A minibinder against a glyoxalase-family enzyme from Mucilaginibacter

The binder covers the exposed face of one target helix and the end of another, along with the loop that follows it. The target belongs to the catechol 2,3-dioxygenase-like lactoylglutathione lyase family, and the binder has 63 residues. Every structure and outcome here is computed, and no binding has been measured.

Target: MIKLSKIIFINAILLSFYYNASAQTNDLGLKVHHMTLSVKNIDTMVYWYTHVLDLKLVSRSGSGDFNAARIDLGGFYIDMIQVKGSKRQPSQDLSEDDHMLAQGWRHLVFNIDDVYKTYTLLKARGVTFPQVIDEKNKATINGIFFKDPEGNVLEIRHILQ

Starting binder: EEEIPISEADDGRALVANKDGKQYLFHIDKDGKAYVLDPKEKKFKRVKDPKAREALDEVLEKQ

This is the structural model for those sequences.
């Protein structure tokens, strides 16, 4: 009799902790959906993201002075917008090592399981990196920067939970 | 065959090279034919320029 009531009490405590954790999420209901990237050449950028990075094109629209594309990054999107008269920013010419010296949004991170494996595949596709990962150093490198065709900095990183 | 629209360059391999301050984007079709992107004309064109060929060969050798 008393032993059964202790089991019920322990289960109620565990459910309370679970409910409390869920109740403390995001009171404003904010959820990320996409980031907009202004591009000089949307055809080049879409092709590179879809064929070099193996990402999915969701939609393409526009003509003439305004063109748009949406790329799926795994439940988060990047919207590429080509607008006539847009200007390259000086920060697009900074090296990967220096890119954070320019204030503002800096890089997008792809969370991946194996940095060395993904690095090797991208390198085989001709992507250049600011450093070399090899068998000797791979255990100490959990992320690496690179650039898209227009000089925006991207990162592949293994993020532990 | 000498040129294909970007929208038709889906089956095959995409490769990128940077050589002498110039960026190249290649499409290799399933028959092994190599094309390079011309972003102004919005087409992939057969690789004929010697500098583009050299850039492609260097990427392929690093495989």
């Amino acid at each position: 009799m008393i032993k059964l009531s202790k089991i019920i009490f322990i289960n109620a405590i565990l459910l309370s902790f679970y409910y409390n954790a869920s109740a403390q999420t995001n009171d404003l209901g904010l959820k990320v959906h996409h980031m907009t990237l202004s591009v000089k050449n949307i055809d080049t950028m879409v092709y590179w993201y879809t064929h070099v990075l193996d990402l999915k094109l969701v939609s393409r629209s526009g003509s003439g002075d305004f063109n748009a594309a949406r790329i799926d990054l795994g439940g988060f999107y990047i919207d590429m917008i080509q607008v006539k008269g847009s200007k390259r920013q000086p920060s697009q010419d900074l090296s990967e090592d220096d890119h954070m010296l320019a204030q503002g949004w800096r890089h997008l991170v792809f969370n991946i399981d194996d940095v060395y494996k993904t690095y090797t595949l991208l390198k085989a596709r001709g992507v250049t990196f600011p450093q070399v990962i090899d068998e000797k150093n791979k255990a100490t490198i959990n992320g690496i920067f690179f650039k898209d065709p227009e000089g925006n900095v991207l990162e592949i990183r293994h993020i532990l939970q | 065959e000498e040129e294909i629209p970007i929208s038709e360059a889906d089956d095959g391999r995409a490769l990128v090279a940077n050589k002498d301050g110039k960026q190249y984007l290649f499409h290799i079709d399933k028959d092994g034919k190599a094309y390079v992107l011309d972003p102004k004309e919005k087409k992939f064109k057969r690789v004929k320029d010697p500098k583009a060929r050299e850039a492609l060969d260097e990427v392929l050798e690093k495989q």

Each variant is built on the best design so far and compared with it.

1. D10L replaces a binder loop aspartate that hydrogen-bonds to target H51. Of the two, the starting design is the better predicted binder. Leucine reaches H51 only through its backbone, and neighbouring A9 loses contact with target Y47. A polar side chain probably holds this loop better.

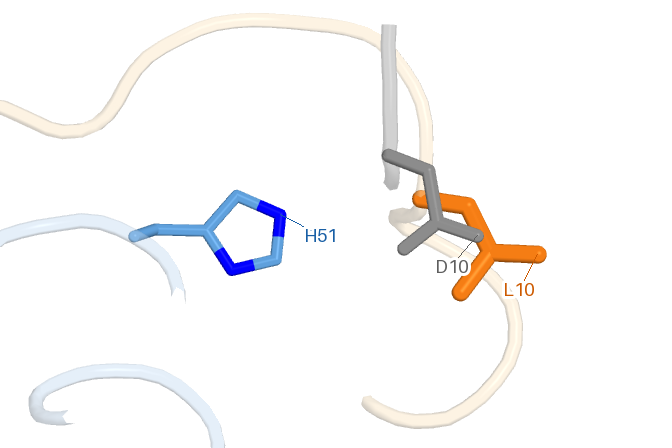
D10L beside target H51, with the old side chain gray, the new one orange and target residues blue. Dashes in these pictures mark polar contacts in a single prediction; the text goes by what most predictions agree on, which may be fewer bonds.

2. D10N and A14Q alter two binder residues that meet target H51, the first by a hydrogen bond and the second by packing from strand 2. Given both, the binder is expected to bind far worse. The model cannot place it reliably. Either the lost charge or the added bulk could be responsible.

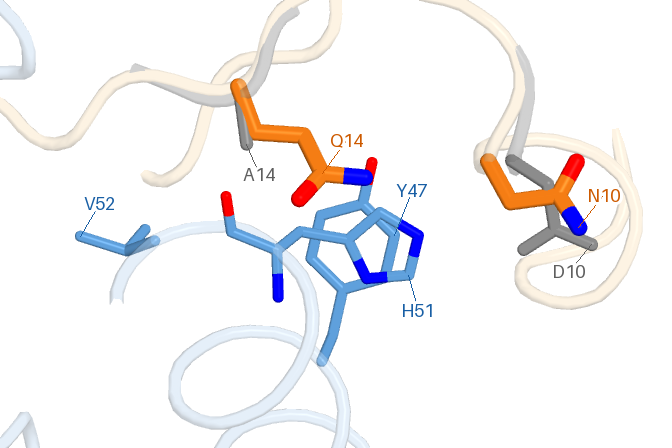
D10N and A14Q laid onto the earlier pose, near target Y47, H51 and V52.

3. F44Y adds a hydroxyl to the strand 5 ring lying against target Y47, while Q63L replaces the terminal glutamine, which touches target A124 and hydrogen-bonds to its backbone. Bearing both, the binder is predicted to bind much less strongly. No dependable complex emerges, and this variant cannot separate the two effects.

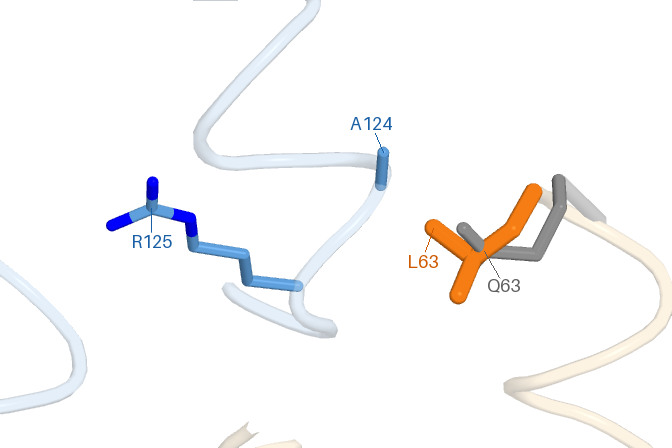
Q63L laid onto the earlier pose, near target A124 and R125.

4. V59A shortens a residue in the binder's helix that only grazes target G126. With it in place, predicted engagement is far worse. The binding position becomes uncertain. So light a contact hardly explains this, though valine may also support the binder's fold.

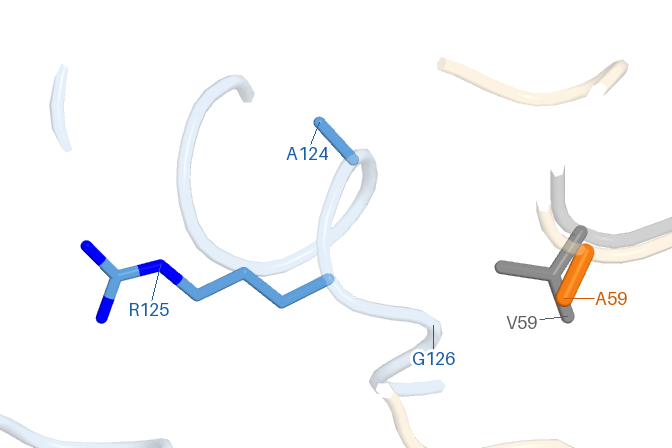
V59A laid onto the earlier pose, near target A124, R125 and G126.

5. K42S replaces a strand 5 lysine that rests against target D43 and forms a salt bridge with it. Predicted engagement strengthens, and K42S is carried forward. Serine touches D43 and hydrogen-bonds to it, perhaps at less cost than ordering a flexible lysine. Binder A14 gains contact with target Y47, while A9 leaves that ring and D10 loses its bond to target H51.

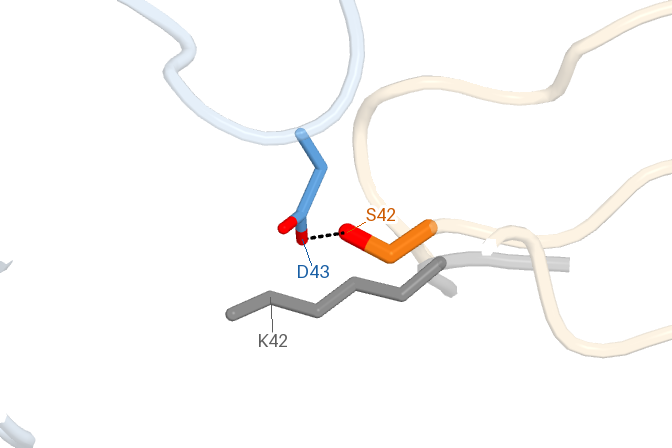
K42S beside target D43.

6. A9N changes a loop alanine whose backbone now hydrogen-bonds to target H51. Between this variant and the best design so far, the prediction favors the latter. Asparagine makes no lasting contact, and binder E8 instead meets target V46 and L57. The larger side chain seems to rearrange the loop.

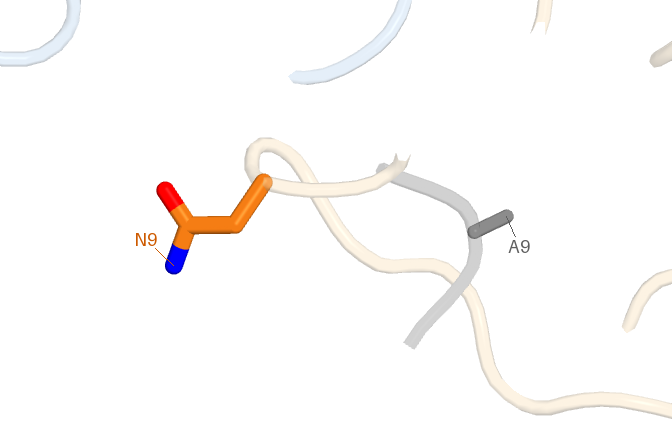
A9N, with the old binder laid onto the new pose and no target residue close enough to draw.

7. L15I moves the branch point of a strand 2 side chain lying against target R125. Given this replacement, the binder is predicted to bind about as well as before, and leucine stays. Isoleucine keeps the contact, suggesting that either hydrophobic shape can lie along the arginine.

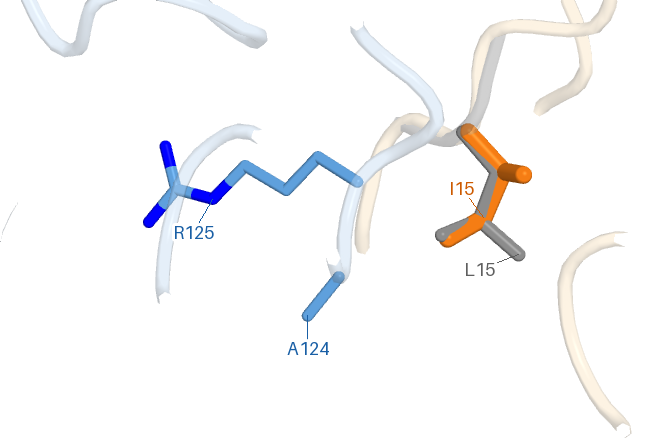
L15I near target A124 and R125.

8. A14L enlarges the strand 2 alanine that touches target Y47 and H51. Bearing it, the binder is expected to bind much less strongly. The model finds no convincing arrangement for the pair. A methyl group apparently fits beside these rings where leucine has too little room.

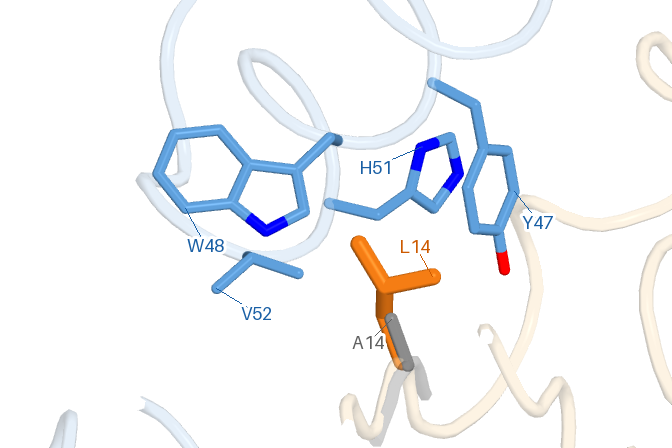
A14L laid onto the earlier pose, among target Y47, W48, H51 and V52.

9. F44Y, now alone, alters the binder ring that contacts target Y47. With tyrosine in place, the modelled engagement is far worse. The binder has no reliable placement, so this replacement could by itself account for variant 3. The hydroxyl may crowd the site or be buried without a partner.

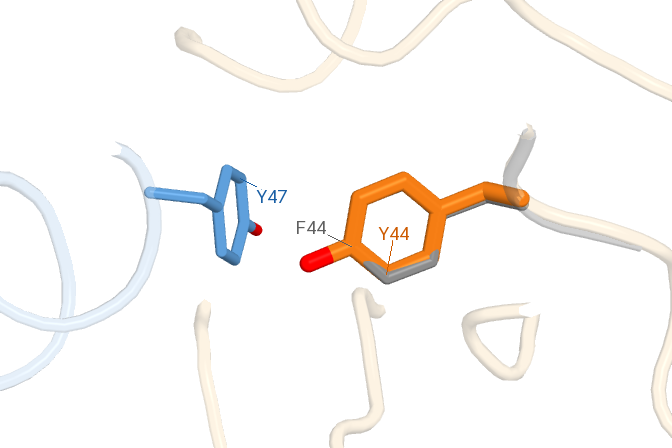
F44Y laid onto the earlier pose, beside target Y47.

10. A9E puts a charge on the loop residue whose backbone bonds to target H51. Predicted engagement wanes. Glutamate finds no stable partner, binder E8 again meets target V46 and L57, and the backbone of D10 takes up H51. Binder S42 and V16 also lose contact with target D43 and V127, respectively. As with asparagine, a larger residue appears to displace the loop.

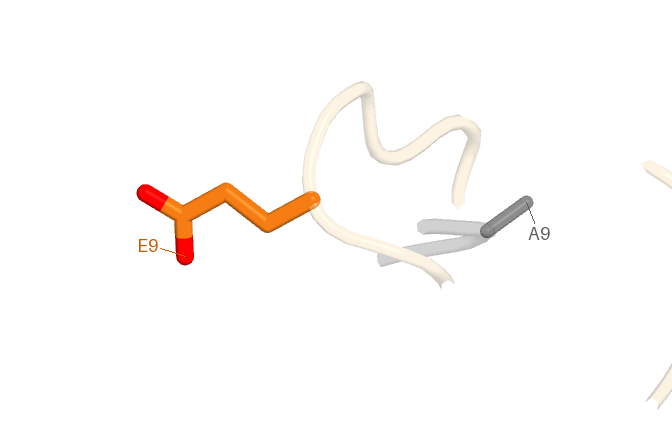
A9E, with the old binder laid onto the new pose and no target residue close enough to draw.

11. A17G trims a strand 2 residue with no persistent target contact, and H27F replaces a strand 3 histidine that touches and hydrogen-bonds to target Y47. Of the two designs, the variant is the better predicted binder, and both replacements are kept. Glycine remains out of contact and phenylalanine only brushes Y47, but binder A9 regains its packing and backbone bond with Y47, and D10 its bond to target H51. Light packing at target V127 and A124 is lost. The benefit may come through the reseated loop, though neither replacement can be credited alone.

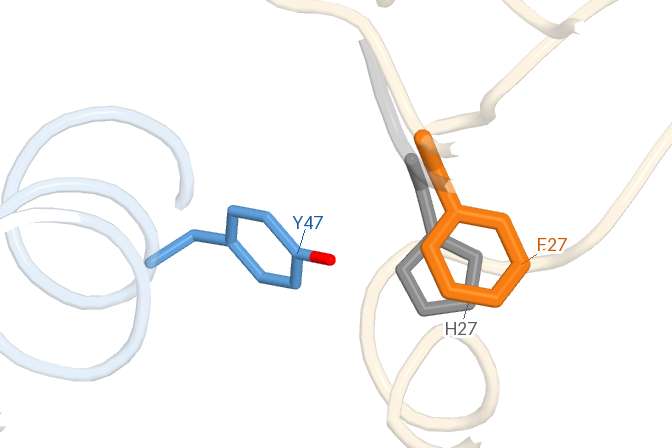
H27F beside target Y47.

12. A9V enlarges the loop alanine, which again lies against target Y47 and bonds to it through the backbone. Given valine, the binder is expected to bind far worse. The packing survives and binder Q23 reaches target P149, but the backbone bond disappears, as does the bond from binder D10 to target H51. All three replacements at position 9 suggest that the loop needs a small residue.

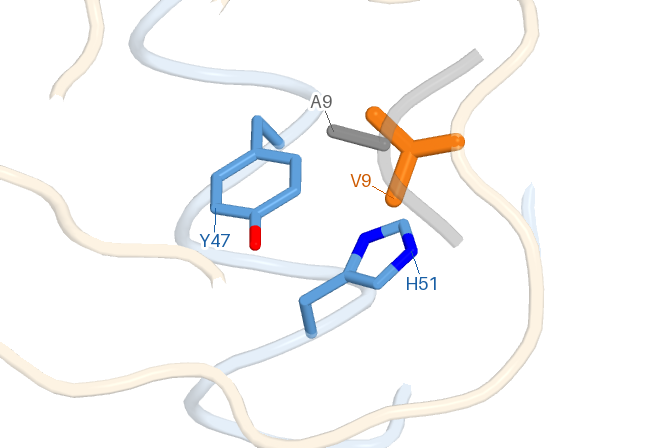
A9V near target Y47 and H51.

13. I6V removes one carbon from a loop residue spanning target D43 and Y47. Bearing it, the binder is predicted to bind less strongly. Valine keeps Y47 but loses D43, and a new contact between binder L25 and target W48 does not compensate. Isoleucine's extra reach probably matters.

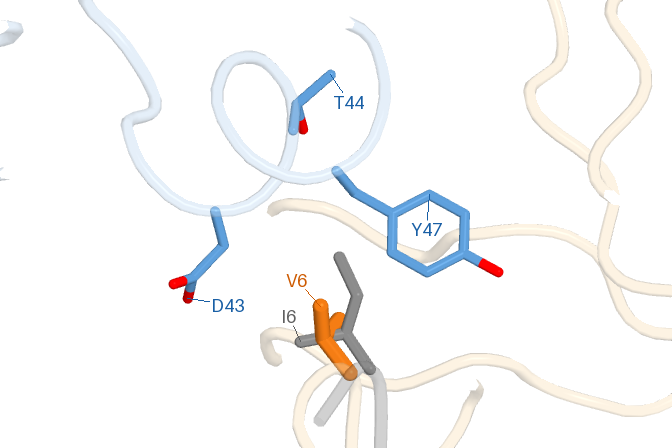
I6V near target D43, T44 and Y47.

14. A14Q, this time alone, lengthens the binder residue beside target Y47 and H51. With glutamine in place, the target is engaged far worse in the prediction. No well-defined complex forms in the model. Since polar glutamine and nonpolar leucine fare alike, size is the likely problem.

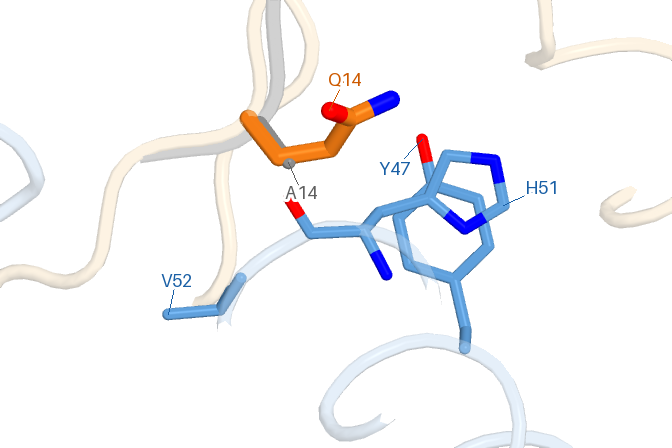
A14Q laid onto the earlier pose, near target Y47, H51 and V52.

15. Q63L, also alone, replaces the terminal residue that hydrogen-bonds to the backbone of target A124. Computed engagement weakens. Leucine touches A124 but makes no such bond. The exposed backbone at the end of a helix plausibly prefers a polar partner.

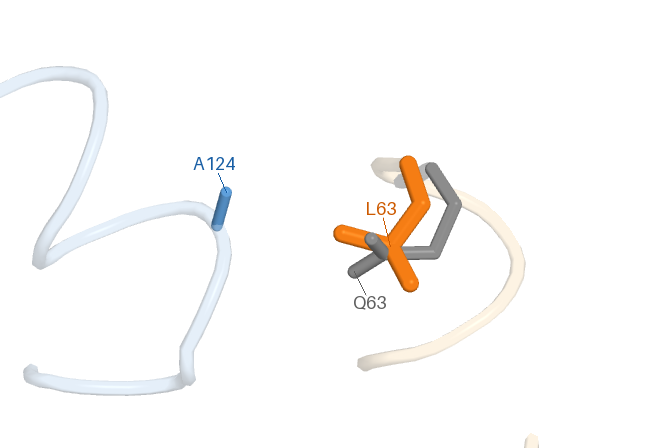
Q63L beside target A124.

16. L15V shortens the binder side chain against target R125, and F27R replaces the ring that brushes target Y47. Of the two designs, the best so far is by a wide margin the better predicted binder. Both new residues keep those contacts, yet binder A9 loses its hold on Y47 and D10 its bond to target H51. The loop appears to be unseated, by either replacement or both.

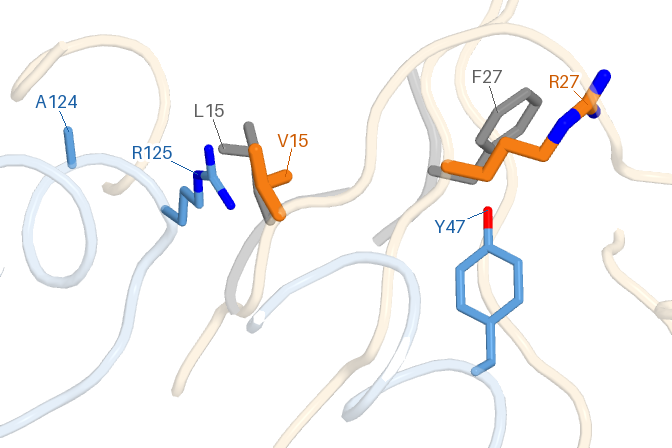
L15V and F27R near target Y47, A124 and R125.

17. P39E replaces a loop proline whose backbone hydrogen-bonds to target N41. Given glutamate, the binder is predicted to bind better, and P39E is carried forward. The new side chain lies against target T44 and hydrogen-bonds to it, in place of the N41 bond. This probably suits threonine, which offers both a methyl group and a hydroxyl.

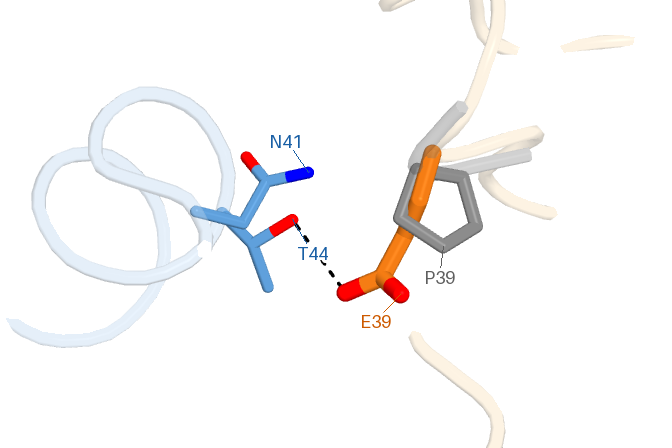
P39E near target N41 and T44.

18. D10Y replaces the binder's hydrogen-bond partner for target H51, and F44N replaces its ring against target Y47. Bearing both, the binder is predicted to bind much less strongly. Its position on the target is unresolved. Added bulk in the loop and lost aromatic packing are both plausible causes.

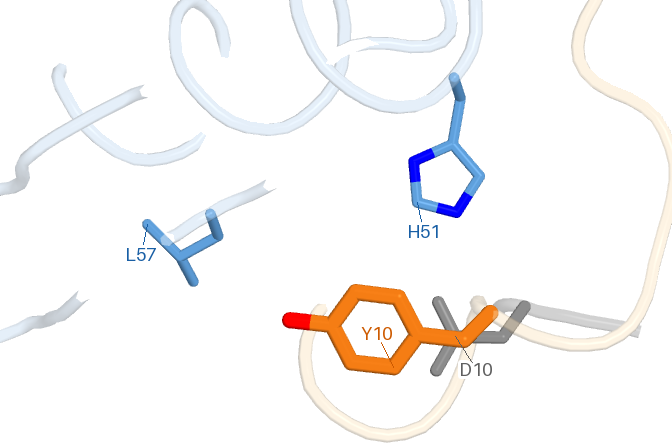
D10Y near target H51 and L57.

The best design overall is variant 17, which carries A17G, H27F, P39E and K42S. Its interface is modelled with confidence, and its predicted binding is far better than that of the starting design.

Final binder: EEEIPISEADDGRALVGNKDGKQYLFFIDKDGKAYVLDEKESKFKRVKDPKAREALDEVLEKQ

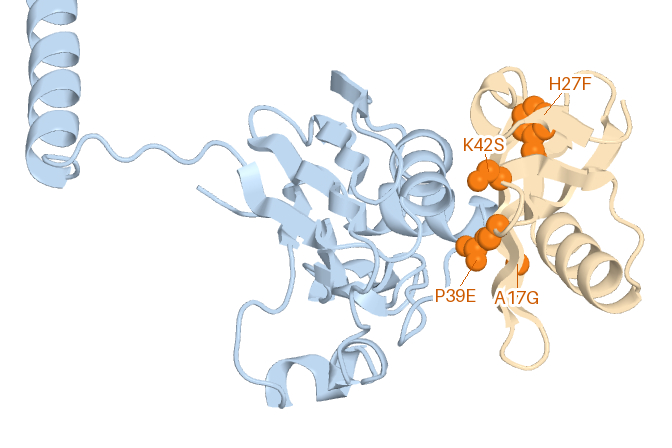
The final complex, with the target pale blue, the binder pale orange and side chains that differ from the start as orange spheres.

The predictions favor a binder that surrounds target Y47 with closely fitted nonpolar side chains: I6, A9, L25 and F44. Binder positions 9 and 14 do best as alanine, and position 44 as phenylalanine without a hydroxyl. Designs fare better with polar partners around this patch: binder D10 for target H51, S42 for D43, and E39 for T44, which binder L37 also touches. G17 and F27 are favored as a pair.

At the second helix, binder V16 makes a backbone-to-backbone hydrogen bond with target R125, and position 15 accepts leucine or isoleucine against that arginine. The predictions also favor binder V59 beside target G126 and Q63 at the backbone of A124. They argue against enlarging binder positions 9 or 14, shortening 6 or 59, and exchanging the polar side chains at 10 or 63 for leucine.